The target is a bacterial DUF503 domain-containing protein, with this sequence: MHIAILTVSISLPGCRSLKEKRQRMGGIHERFGRNPAVAVCESGERDRLDASEWTFVVVAQESQKVESLCNEIEERLLRSVDGRVGEMTREWL

The starting binder is a nanobody, numbered sequentially along its chain: QVQLQESGGGLVQPGGSLRLSCAASGSIFSSYLMGWYRQPPGKQREWVATIIPKGYTNYADSVKGRFAISRDNAKNTVYLQMNDLKPEDTAVYYCNAYRGGQNSWGQGTQVTVSS

Predicted starting complex, target first:
Amino acid sequence: MHIAILTVSISLPGCRSLKEKRQRMGGIHERFGRNPAVAVCESGERDRLDASEWTFVVVAQESQKVESLCNEIEERLLRSVDGRVGEMTREWL
Amino acid sequence: QVQLQESGGGLVQPGGSLRLSCAASGSIFSSYLMGWYRQPPGKQREWVATIIPKGYTNYADSVKGRFAISRDNAKNTVYLQMNDLKPEDTAVYYCNAYRGGQNSWGQGTQVTVSS
């Protein structure tokens, strides 16, 4: 069993309300949280309108599957997130 | 894997400007998330700026409006234009390339802002 933690910081320039932030960021939870191998939550910057931090916990029997899922998450975020990516970090447990 | 070499550091007066360059070699440069980090004297390394493969940029709050990251995929080079420099910007600046959980780091270039 292998576990990785992916953490992504995102800025939301020009975001003016919590309602706007939820609309721009809410799809992250729905898009990635449907996979039973992936747990996802907003893990930081919740009180800021212009910043968000998201954490993904990925688990599988094989490390190659964990890597593939993490790579897919990263690529989908870089392609489609409604914000500006700052840092991406990956940690293996 | 990609190999990184920073250049362009030096001594500059407050309010001055410097342009850092990071030459990349090895793997396909255009697919990397590129960034700049800095390590002030006696402090932990901190994130400064990111530019993603598509060219979108992001900055630490402390440098927004003063620093600009850019990339030239034809030259395999990332730049950091630093304007309105302050003594607090004194640090070793490191180029970073991230892809798929792998980080590559340059050796760093010293920037000193002093009168």

Every structure and every effect on binding described here is a computational prediction, not a measurement.

The first variant carries N58F in the binder's CDR2, and it underperforms the starting design in silico by a wide margin. N58 hydrogen-bonds to target S11 and the backbone of target R84, while lying against the target strand from R84 to G86. With phenylalanine, no reliable binding arrangement emerges. The ring is larger than the amide and cannot make its hydrogen bonds, and either difference could be responsible.

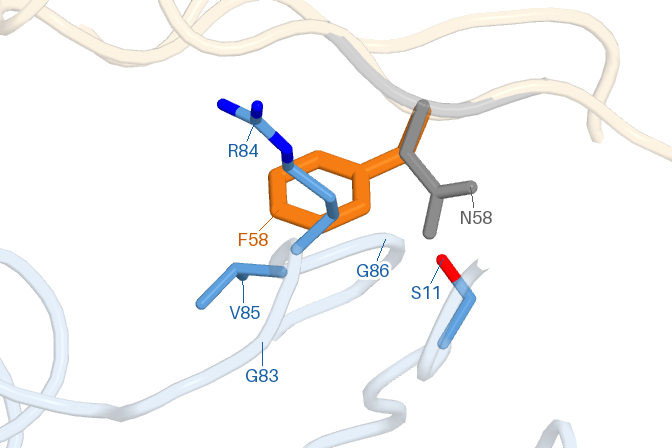
N58F laid onto the baseline pose near target S11 and G83 to G86, with the old side chain gray, the new one orange and target residues blue. Throughout, dashed lines are the polar contacts of just the one model drawn; the text counts only contacts that most of the models share.

Combining I52R and Y56F, both in CDR2, gives a variant that greatly underperforms in silico. In the baseline, still the starting design, binder I52 rests against target L78 on a helix, and binder Y56 against target R84. The variant has no dependable placement. A long, charged arginine may fit poorly beside the leucine, but its effect cannot be separated from the loss of the tyrosine hydroxyl.

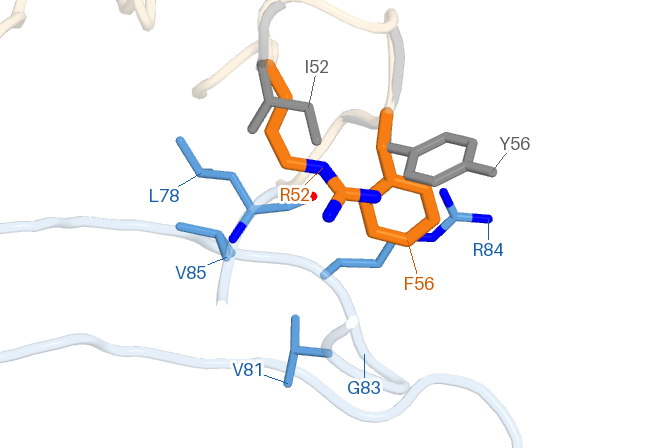
I52R and Y56F overlaid on the baseline pose, with target L78, V81 and G83 to V85.

L33I, in CDR1, also underperforms heavily in silico. Binder L33 makes a nonpolar contact with target M88, and with isoleucine the complex becomes uncertain. The two side chains are equal in size, but isoleucine branches closer to the backbone, so shape seems to matter here as well as hydrophobicity.

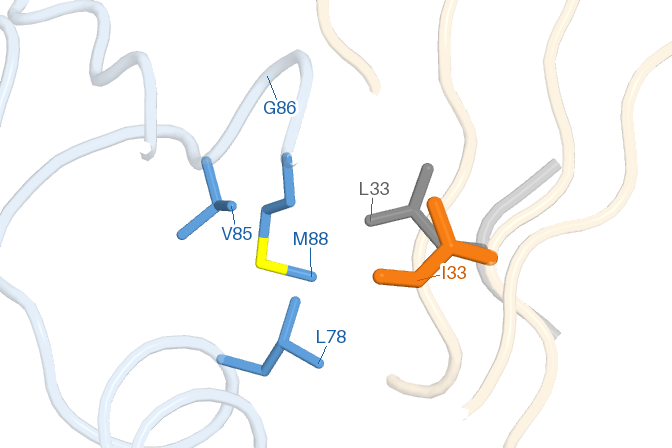
L33I beside target L78, V85, G86 and M88.

With G101P in CDR3, the nanobody severely underperforms the baseline in silico. Binder G101 only grazes target E74 and R90, so these contacts hardly explain why the variant finds no convincing pose. Proline restricts the backbone and may forbid a loop conformation that glycine allows.

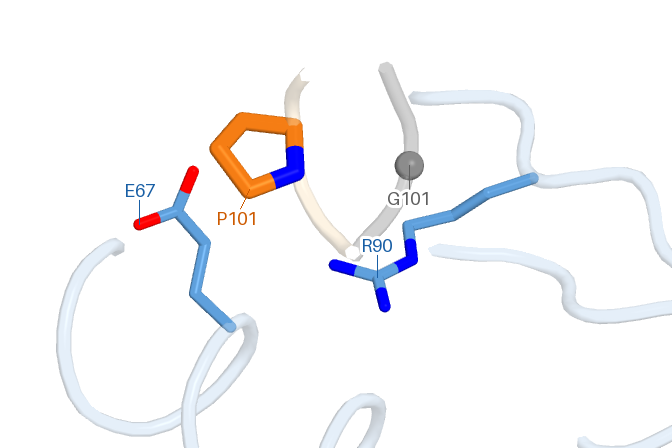
G101P superimposed on the baseline pose, near target E67 and R90.

One position earlier in the loop, G100Y markedly underperforms in silico. The backbone of binder G100 hydrogen-bonds to target R90. The variant adopts a different pose, in which Y100 hydrogen-bonds to target H2 and lies against target H2, S63 and W92. These new contacts belong to a less favorable arrangement, perhaps because the original one cannot accommodate the ring.

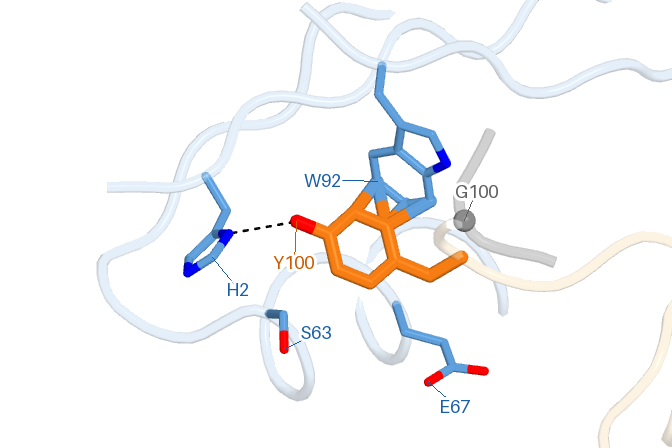
G100Y with the old binder laid onto the new pose, showing target H2, S63, E67 and W92.

Y98W exchanges one CDR3 aromatic for another and underperforms sharply in silico. Binder Y98 hydrogen-bonds to target E74 and fits against both that helix residue and target M88 on a strand. The tryptophan variant cannot be placed with confidence. Its indole is broader and carries its hydrogen-bond donor elsewhere, so it probably cannot reproduce the tyrosine's fit.

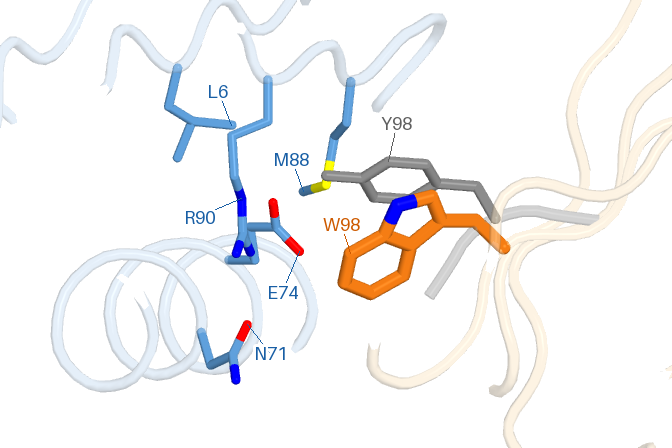
Y98W on the baseline pose, among target L6, N71, E74, M88 and R90.

The single CDR2 mutation I52F underperforms the baseline in silico, again by a large amount. The contact between binder I52 and target L78 gives way to an ill-defined complex. Phenylalanine is just as much a nonpolar partner for leucine, which points to limited room at this position.

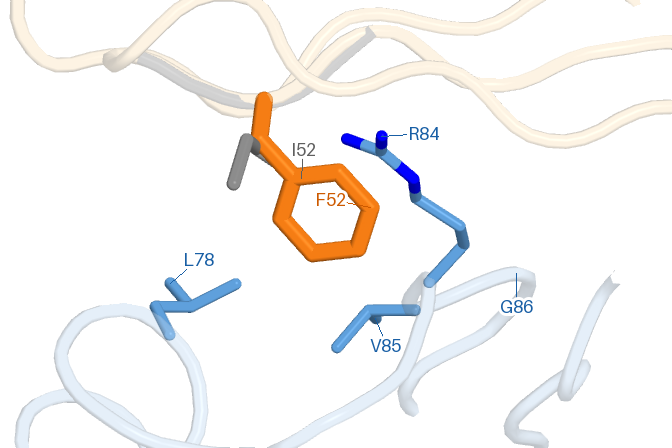
I52F overlaid on the baseline pose, with target L78 and R84 to G86.

A variant with S31W in CDR1 and G100R in CDR3 outperforms the baseline in silico. Binder position 31 has no consistent contact with the target as either serine or tryptophan. At position 100, the backbone hydrogen bond to target R90 is replaced by an arginine that lies against target N71 and forms a salt bridge with target E75. The backbone of binder T57 also gains a hydrogen bond to target R84.

A flexible, positive side chain suits this acidic stretch of helix in a way that tyrosine would not. The salt bridge is therefore a plausible source of the gain, although neither mutation is tested alone. Both enter the baseline.

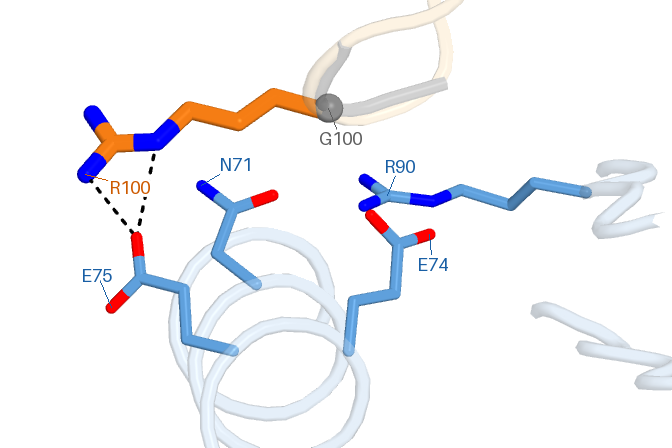
G100R beside target N71, E74, E75 and R90.

Adding L33F in CDR1 and Y98N in CDR3 makes a variant that greatly underperforms the new baseline in silico. Binder L33 and Y98 both touch target M88, and Y98 also hydrogen-bonds to target E74. No trustworthy pose remains once the first is enlarged and the second shortened. Both positions have already proved sensitive, so either mutation could be enough.

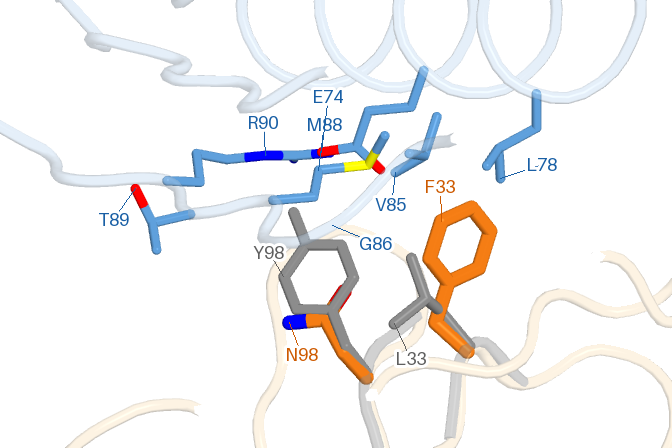
L33F and Y98N laid onto the baseline pose, with target E74, L78, V85, G86 and M88 to R90.

In silico, the CDR2 mutation T50I badly underperforms. Binder T50 sits against target G86 and hydrogen-bonds to its backbone, whereas the isoleucine variant has no settled position on the target. Glycine leaves the strand's backbone accessible to a small polar side chain. Isoleucine removes the hydroxyl and adds bulk, probably spoiling that close approach.

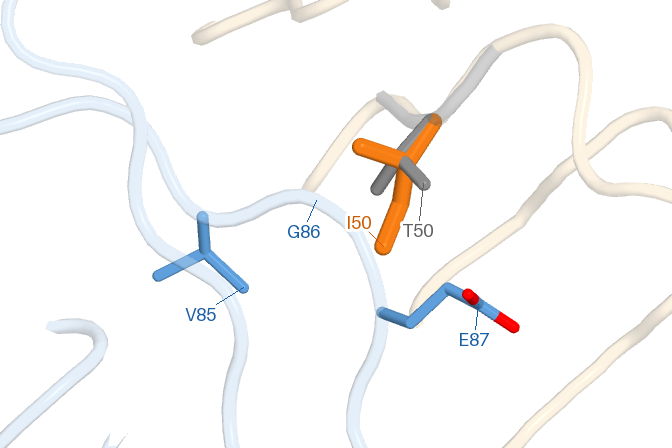
T50I superimposed on the baseline pose, next to target V85, G86 and E87.

When T50I is paired with R100Y in CDR3, the variant underperforms by a wide margin in silico. It gives up both the threonine's hydrogen bond to target G86 and the arginine's salt bridge to target E75, and the complex is again uncertain. Because T50I alone is so damaging, the result says little about position 100.

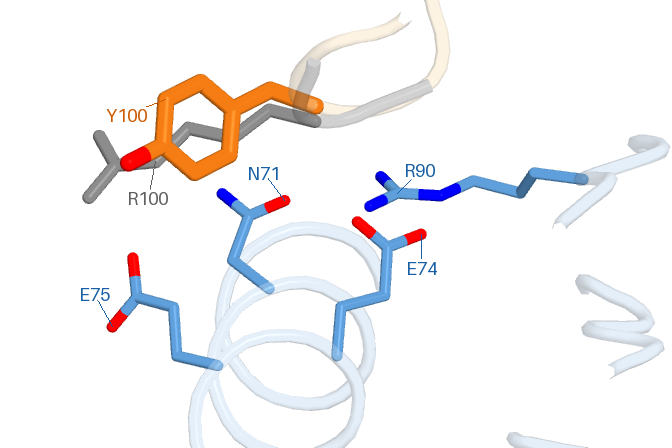
R100Y on the baseline pose, near target N71, E74, E75 and R90.

P53Y, in CDR2, outperforms the baseline in silico and is carried forward. Neither the proline nor the tyrosine holds a persistent target contact in this comparison, but binder framework residue W47 gains a hydrogen bond to the backbone of target G86. The benefit may be indirect, with the removal of proline letting the loop and its neighbors settle differently against the strand.

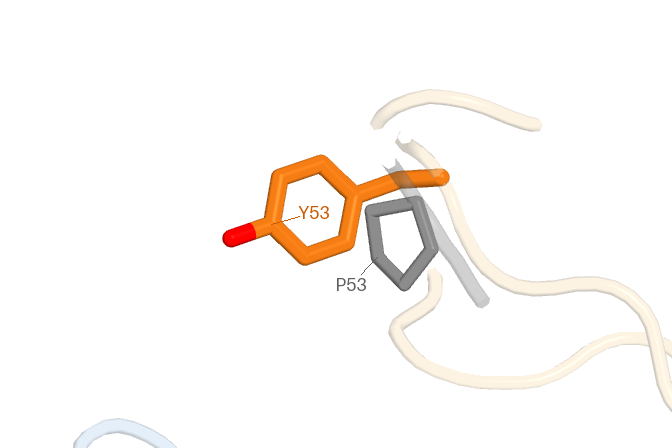
P53Y, with no target residue close enough to be drawn.

Together, N58D in CDR2 and G101R in CDR3 underperform heavily in silico. The variant has no reliable pose, whereas in the baseline binder N58 bonds to target S11 and R84 and binder G101 brushes target E74 and R90. Aspartate keeps the size of asparagine but adds a charge and loses the ability to donate a hydrogen bond. That could disrupt the pairing with the strand, though replacing the loop glycine could equally be the cause.

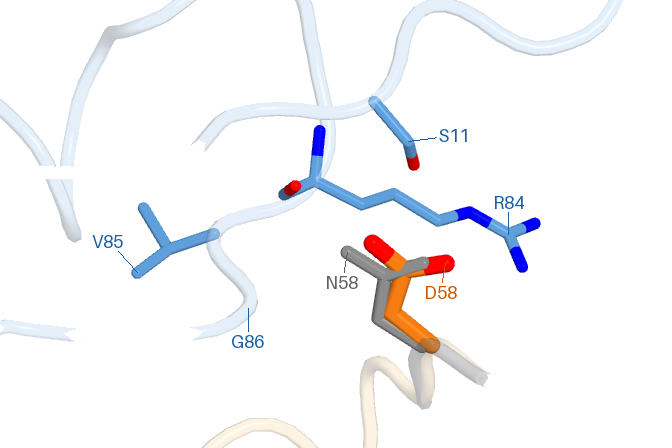
N58D overlaid on the baseline pose, with target S11 and R84 to G86.

The CDR2 mutation Y56D outperforms in silico and joins the baseline. Binder Y56 leans against target R84, while the shorter aspartate makes only a glancing contact with target G83 in the adjoining loop. The aromatic contact is evidently dispensable. A negative charge near target R84 may help, but no salt bridge is seen, and the contacts alone do not explain the gain.

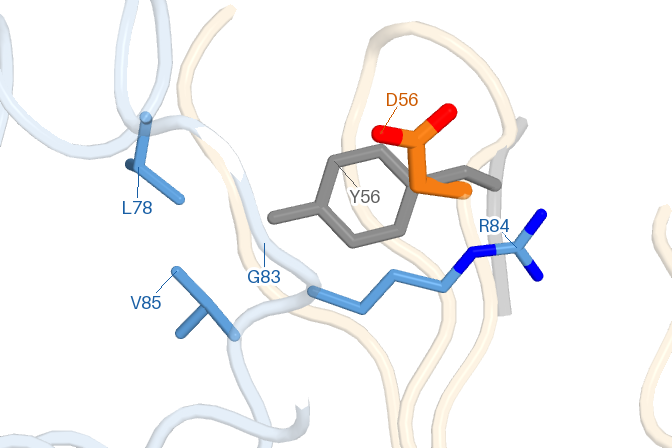
Y56D near target L78 and G83 to V85.

I52D, in the same loop, performs about level with the baseline in silico and is not kept. Aspartate scarcely reaches target L78, against which the isoleucine rests. Binder K54 loses its hydrogen bond to the backbone of target R79 and binder N58 its close fit against target R84, while binder T57 gains a hydrogen bond to target R84. These changes may offset one another. Position 52 seems to tolerate a smaller residue better than a larger one, although the larger ones were tried on an earlier baseline.

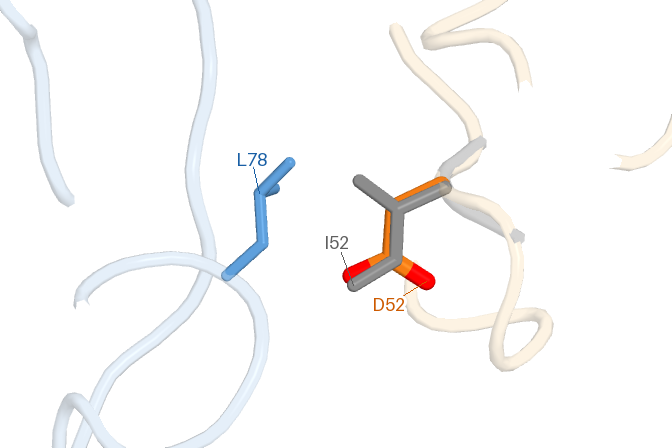
I52D beside target L78.

Pairing I52D with Q102R in CDR3 likewise matches the baseline in silico, and the pair is set aside. Binder D52 again makes only slight contact with target L78, and position 102 has no lasting target contact as glutamine or arginine. Binder L33 loses a contact with target L78, and the bond from binder K54 to target R79 is again absent. Neither loss appears decisive.

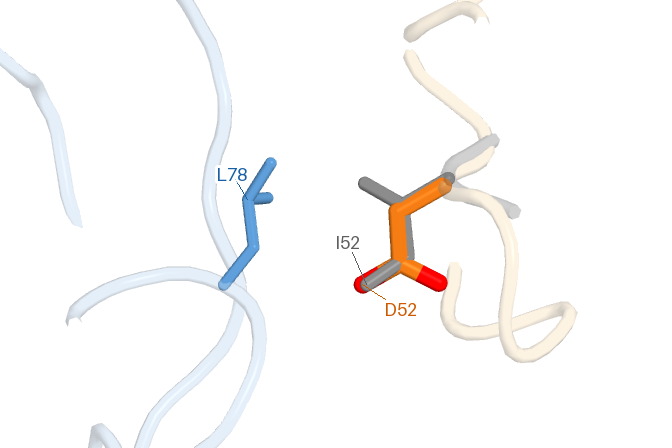
I52D in the double variant, with target L78.

Shortening the CDR3 tyrosine with Y98A yields a variant that severely underperforms in silico. Alanine can neither hydrogen-bond to target E74 nor fill the space between it and target M88, and no credible pose results. Since the larger tryptophan also fares poorly, the site appears to need tyrosine's particular combination of ring and hydroxyl.

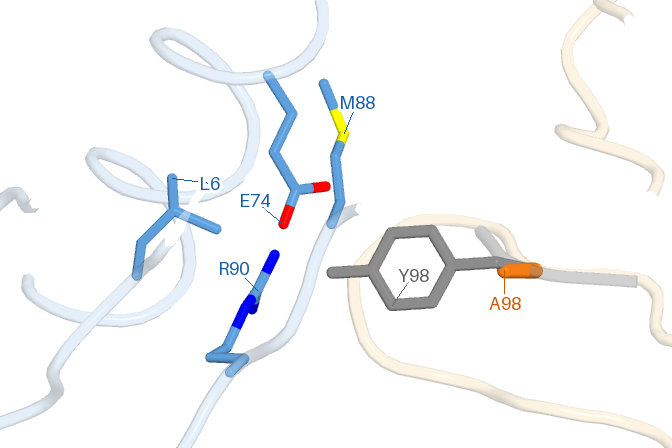
Y98A laid onto the baseline pose, among target L6, E74, M88 and R90.

On its own, Q102R in CDR3 neither outperforms nor underperforms appreciably in silico, so the baseline stands. Binder Q102 has no regular partner on the target, and arginine just skims target E67. The charges are complementary, but the contact is probably too marginal to matter.

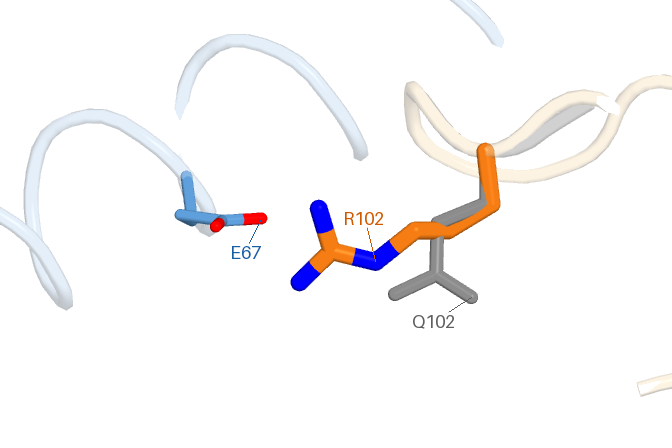
Q102R near target E67.

The best design overall carries S31W, P53Y, Y56D and G100R. It greatly outperforms the starting nanobody in silico, and its interface is predicted with confidence.

Its sequence is: QVQLQESGGGLVQPGGSLRLSCAASGSIFSWYLMGWYRQPPGKQREWVATIIYKGDTNYADSVKGRFAISRDNAKNTVYLQMNDLKPEDTAVYYCNAYRRGQNSWGQGTQVTVSS

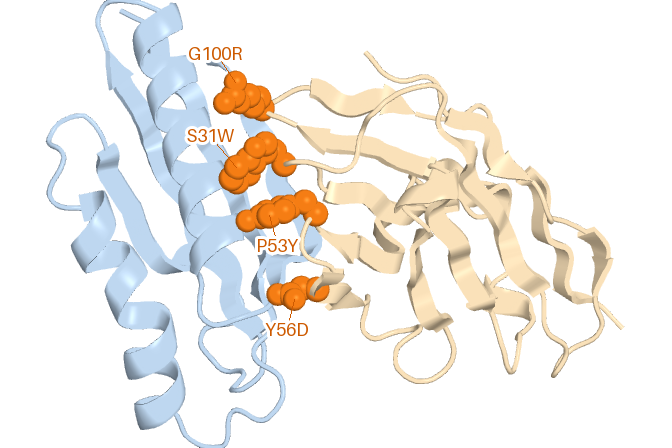
The whole final complex, with the target pale blue, the binder pale orange and the side chains that differ from the start as orange spheres.

The predictions favor a binder that meets the target strand from R84 to M88 with well-matched side chains. Small polar residues suit its backbone: binder T50 at target G86, and binder N58 at target R84 and the neighboring S11. The binder's framework contributes too, with W47 bonding to target G86, Y37 to target E87, and D61 forming a salt bridge with target R48. Binder K64 also lies near that arginine, a like-charge pairing whose effect is untested.

Between strand and helix, the predictions favor leucine at binder position 33, touching target L78, E87 and M88, and tyrosine at 98, linking target E74 and M88. Along the helix, a long positive side chain at binder position 100 complements target E75. Binder I52 and, in the final model, Y53 cover target L78, although aspartate at 52 does about as well. At binder position 56, aspartate is preferred to tyrosine.

The changes to avoid, according to these predictions, are larger nonpolar residues at binder positions 50 and 58, added bulk at 52, reshaping L33 or Y98, tyrosine at 100 and proline at 101. The modelled gains come from keeping that central fit intact and altering the loop positions around it.